# Editing a nanobody against a MazG domain

The target was the bacterial NTP pyrophosphohydrolase MazG putative catalytic core domain-containing protein.

Target sequence: MDLANLSEDLTAVSTHYADRYNIDQSDDWLMLKLQEELGELTPAYLALTGRTRDRGRSASEARSQFEDELTDVIGHALLIAQRFEVDLDVAFSRKWLAYPSD

Starting nanobody, numbered sequentially: QVQLVESGGGLVQAGGSLRLSCAASGFTSGRYAAWWYRQAPGKEREWVAAITSSGGYTWYADSVKGRFTISRDNAKNTVYLQMNSLKPEDTAVYYCNVVITRRGRRGESYWGQGTQVTVSA

All structures and outcomes here came from prediction, not measurement.

## Step 1: A33P + S53N

With A33P + S53N, predicted association with the target deteriorated sharply. Binder A33 in CDR1 had grazed target A12, and S53 in CDR2 had grazed target D9. Proline may have strained the backbone, but the variant could not be placed reliably, leaving the cause uncertain.

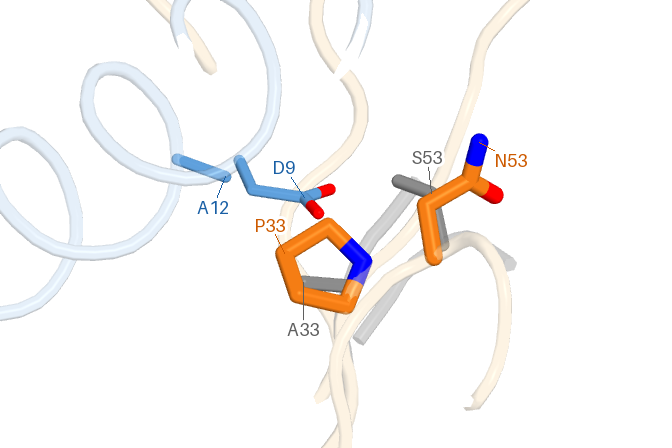
A33P and S53N near target D9 and A12, with old side chains gray, new ones orange and target residues blue. Throughout, dashed lines are the polar contacts of just the one model drawn; a bond that most other predictions lack is treated as absent in the text.

## Step 2: R103N + G107H

The binding outlook for R103N + G107H was strongly negative, with no dependable modelled pose. In CDR3, R103 had rested against target E85, and G107 had skimmed target T15. Asparagine may have offered too little surface, or histidine too much bulk.

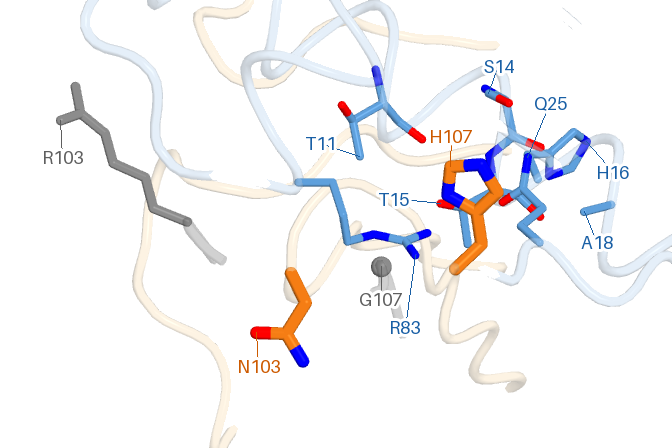
R103N and G107H, overlaid on the earlier pose, near target T15 and R83.

## Step 3: T52S + G107S + S109K

T52S + G107S + S109K greatly weakened predicted binding and left the pose unresolved. Binder T52 in CDR2 had lain against target D9, while S109 in CDR3 had hydrogen-bonded to target D19. Lysine complements aspartate in charge but may have been too long here, although either accompanying edit could have contributed.

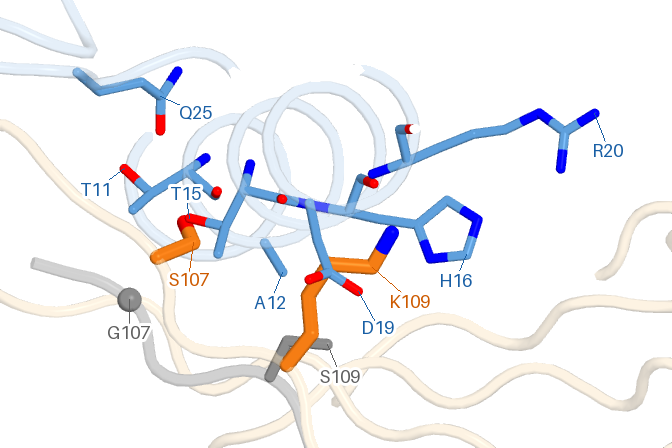
S109K and G107S, overlaid on the earlier pose, near target T15 and D19.

## Step 4: W35F + R106W

The binder with W35F + R106W was expected to bind far less avidly than the incumbent, the best design so far. No credible complex emerged. W35 in CDR1 had covered target A12, V13 and H16, hydrogen-bonding to the histidine, and R106 in CDR3 had formed a salt bridge with target D24. Phenylalanine's smaller ring or tryptophan's bulk could have spoiled the fit.

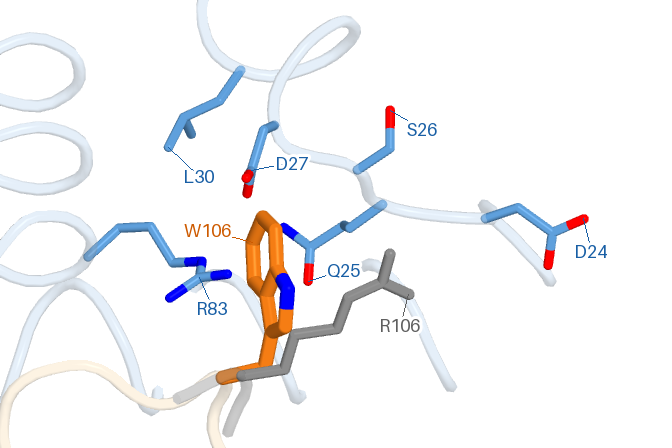
R106W near target D24 and R83.

## Step 5: N97T + R106K

When N97T + R106K was introduced, predicted binding was essentially unchanged. Binder position 97 in CDR3 lost its hydrogen bond to target H16. K106 kept the salt bridge to target D24 without arginine's close approach to the like-charged target R83. Loss and relief may have cancelled, and the starting design remained the incumbent.

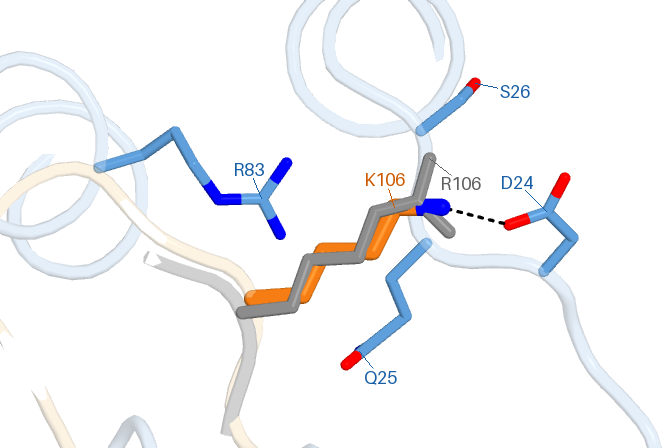
R106K near target D24 and R83.

## Step 6: G104Y + S109K

G104Y + S109K was a major predicted setback, with no trustworthy pose. G104 in CDR3 had shared a backbone hydrogen bond with target Q82, an approach that a tyrosine ring might obstruct. Binder S109, the partner of target D19, was also replaced again, so neither edit could be blamed alone.

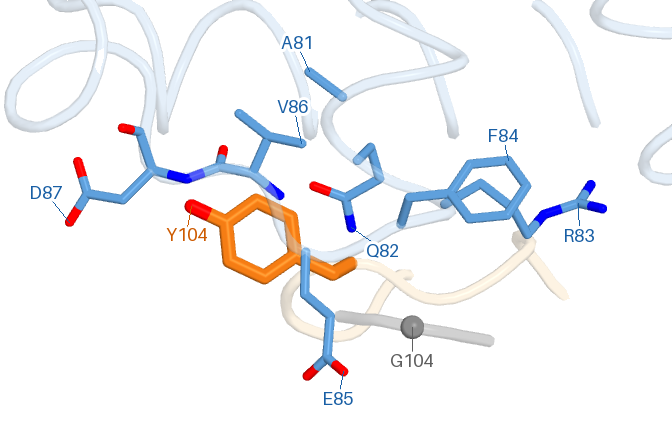
G104Y, overlaid on the earlier pose, near target Q82 and R83.

## Step 7: Y57F + R105V + S109A

With Y57F + R105V + S109A, modelled association fell steeply and the binder's placement became uncertain. Y57 in CDR2 had leaned on target M1, and R105 in CDR3 had brushed target R83. Alanine, like lysine, removed the hydroxyl of binder S109, suggesting that its bond to target D19 mattered, though no variant isolated it.

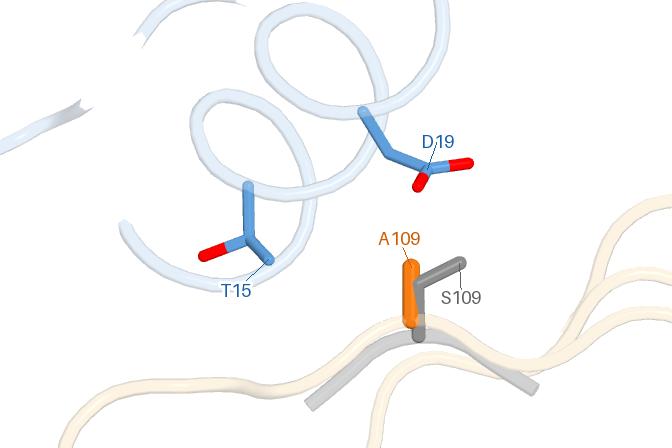
S109A near target T15 and D19.

## Step 8: T52R + R103Y

The predicted binding outlook for T52R + R103Y was neutral. Binder R52 added a salt bridge to target D9, and Y103 lay against target Q82 as well as E85. Binder S53 gained hydrogen bonds to target D9, and S54 met target N5. These additions left the neutral result unexplained, and the incumbent stayed.

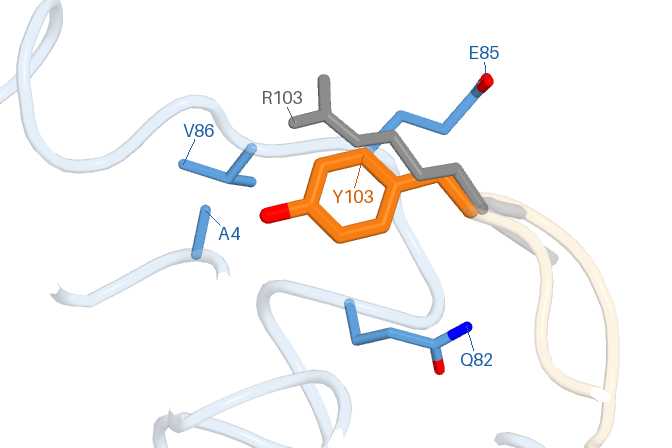
R103Y near target Q82 and E85.

## Step 9: T52I + V99D

T52I + V99D markedly weakened predicted binding, and no convincing pose remained. V99 in CDR3 had nestled against target A12, T15 and H16, where burying a carboxylate would probably be costly. Isoleucine also removed the binder's T52 hydroxyl beside target D9.

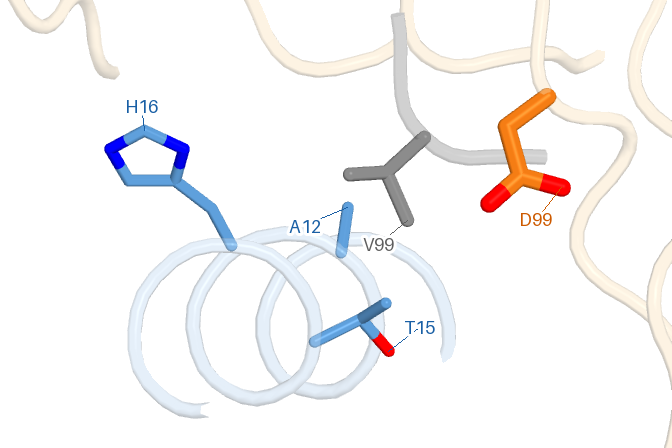
V99D near target A12, T15 and H16.

## Step 10: N97E + G104N

The binder with N97E + G104N was predicted to bind much less avidly than the incumbent and had no reliable pose. Its N97 had bonded to target H16, and its G104 to the backbone of target Q82. Threonine had been tolerated at 97, but glutamate added length and charge. Alternatively, position 104 may have needed glycine's flexibility.

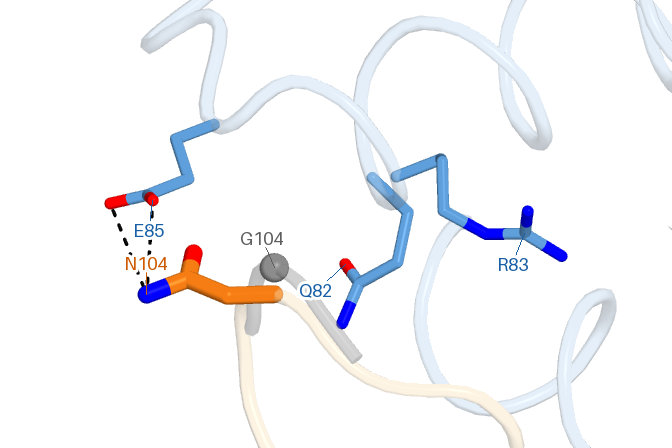
G104N near target Q82, R83 and E85.

## Step 11: T101V + R103W + R106P

When T101V + R103W + R106P was introduced, predicted binding improved, and this variant became the incumbent. In CDR3, V101 retained target T11 and A12 and added E8 and Q82. W103 spread across target A4, S7, E8, A81, Q82 and E85, also hydrogen-bonding to E8, whereas arginine had rested only on E85.

Binder P106 gave up the salt bridge to target D24 but settled against target R83, replacing charge repulsion with packing. The broad indole was a plausible source of the gain, although the three edits were not separated.

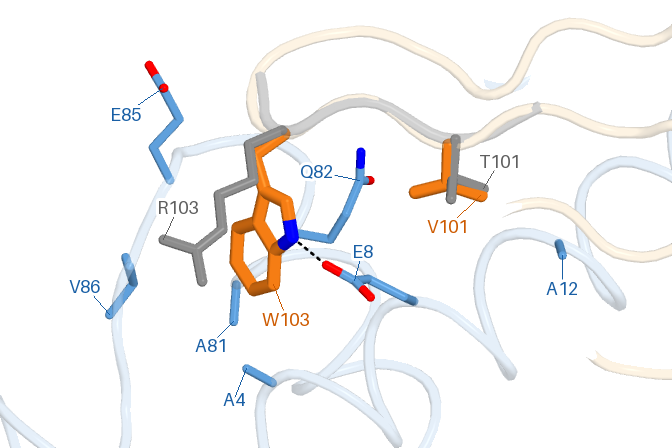
R103W and T101V near target A4, E8, A12, Q82 and E85.

## Step 12: A33G + G56D

A33G + G56D was a predicted improvement, and both edits were carried forward. Binder position 33 still only grazed target A12, and position 56 in CDR2 had no persistent target contact before or after. The contacts did not explain the gain.

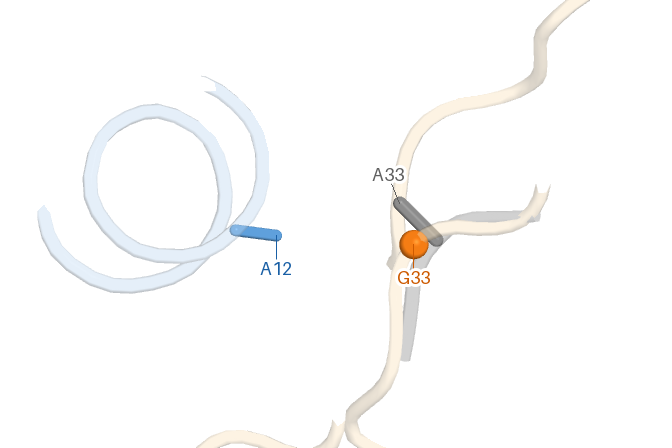
A33G near target A12.

## Step 13: R31G + S54H

With R31G + S54H, predicted association seemed to hold, and the incumbent stayed. Removing R31 from CDR1 eliminated its packing and salt bridge with target E8, and binder W103 lost contact with target A81. H54 in CDR2 lay against target N5, perhaps compensating, whereas serine had only brushed target D9.

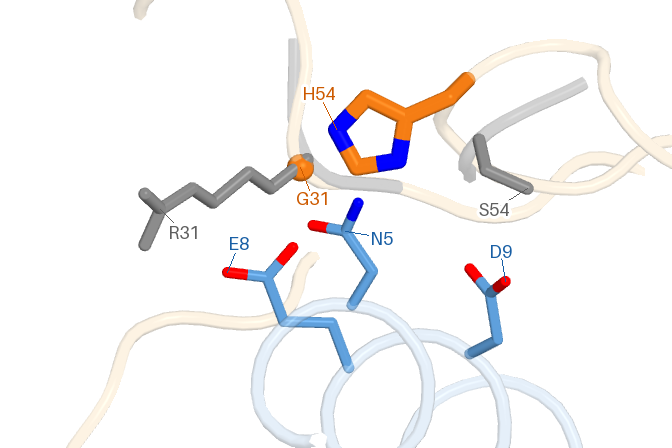
S54H and R31G near target N5, E8 and D9.

## Step 14: T52K + V99W

The binding outlook for T52K + V99W was very poor, with no credible modelled complex. Arginine had been tolerated at binder position 52 beside target D9, making V99W the likelier cause. The site formed by target A12, T15 and H16 may have suited compact, nonpolar valine better than either tryptophan or aspartate.

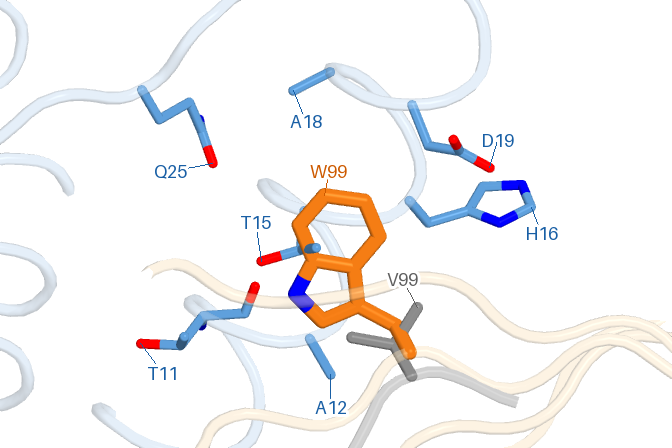
V99W, overlaid on the earlier pose, near target A12, T15 and H16.

## Step 15: S53P + R102T

S53P + R102T strengthened predicted binding and joined the incumbent. Binder P53 exchanged serine's backbone hydrogen bond to target D9 for packing against target E8, D9 and A12. T102 in CDR3 preserved a backbone bond to target Q82.

Binder R31 and T52 gained hydrogen bonds to target N5 and D9, respectively, and binder S54 settled against N5. Proline may have held CDR2 in a favorable shape, though R102T could have contributed.

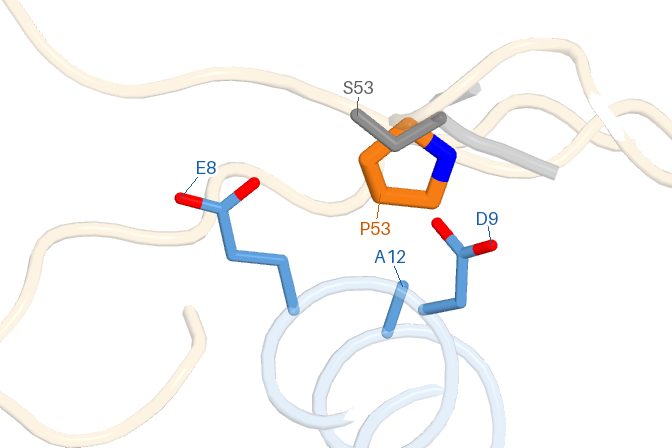
S53P near target E8, D9 and A12.

## Step 16: P53L + Y57K

The binder with P53L + Y57K was expected to bind less avidly than the incumbent and was set aside. Its L53 regained the backbone bond to target D9 but packed only against target E8. K57 lost tyrosine's light contacts with target M1 and D9. The contacts just gained by binder R31, T52 and S54 also vanished, consistent with proline having organized the loop.

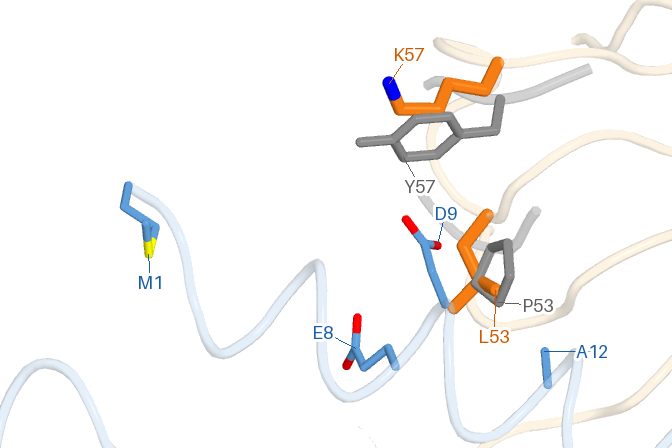
P53L and Y57K near target M1, E8, D9 and A12.

## What the predictions favored

The best design came from step 15 and carried A33G + S53P + G56D + T101V + R102T + R103W + R106P. Its predicted binding was far better than that of the start, with moderate confidence in the modelled interface.

Final sequence: QVQLVESGGGLVQAGGSLRLSCAASGFTSGRYGAWWYRQAPGKEREWVAAITPSGDYTWYADSVKGRFTISRDNAKNTVYLQMNSLKPEDTAVYYCNVVIVTWGRPGESYWGQGTQVTVSA

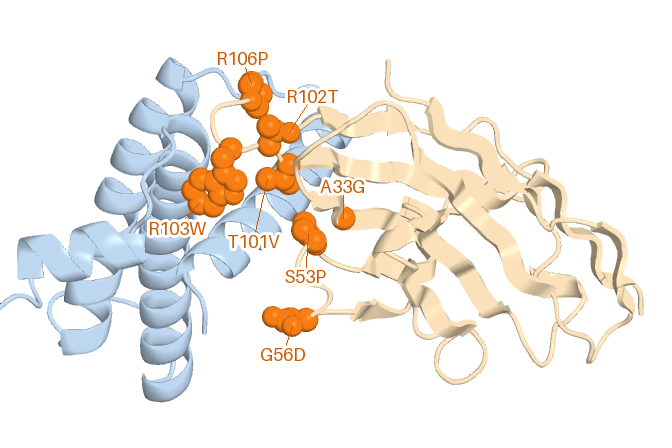
The final complex, with the target pale blue, the binder pale orange and side chains differing from the start as orange spheres.

Along the target's N-terminal helix, the predictions favored close packing flanked by hydrogen bonds. Binder W35 and compact, nonpolar V99 covered the region from target A12 to H16. Binder Y37 and N97 bonded to target H16, while S109 and W111 bonded to target D19. Around target E8 and D9, the preferred arrangement was a rigid binder P53 between the small hydroxyl-bearing T52 and S54.

Between that helix and target residues 81 to 85, the favored combination was a large aromatic, W103, with compact V101 and P106. Target Q82 took backbone hydrogen bonds from binder residues 102, 104 and 105. Salt bridges seemed less decisive, since those to target D24 and E8 could be lost alongside other edits without a net predicted cost.

The predictions argued against charge or bulk at binder position 99, replacing G104 or G107, and removing the S109 hydroxyl. Each caution rested on combined edits, so none was established for a single residue.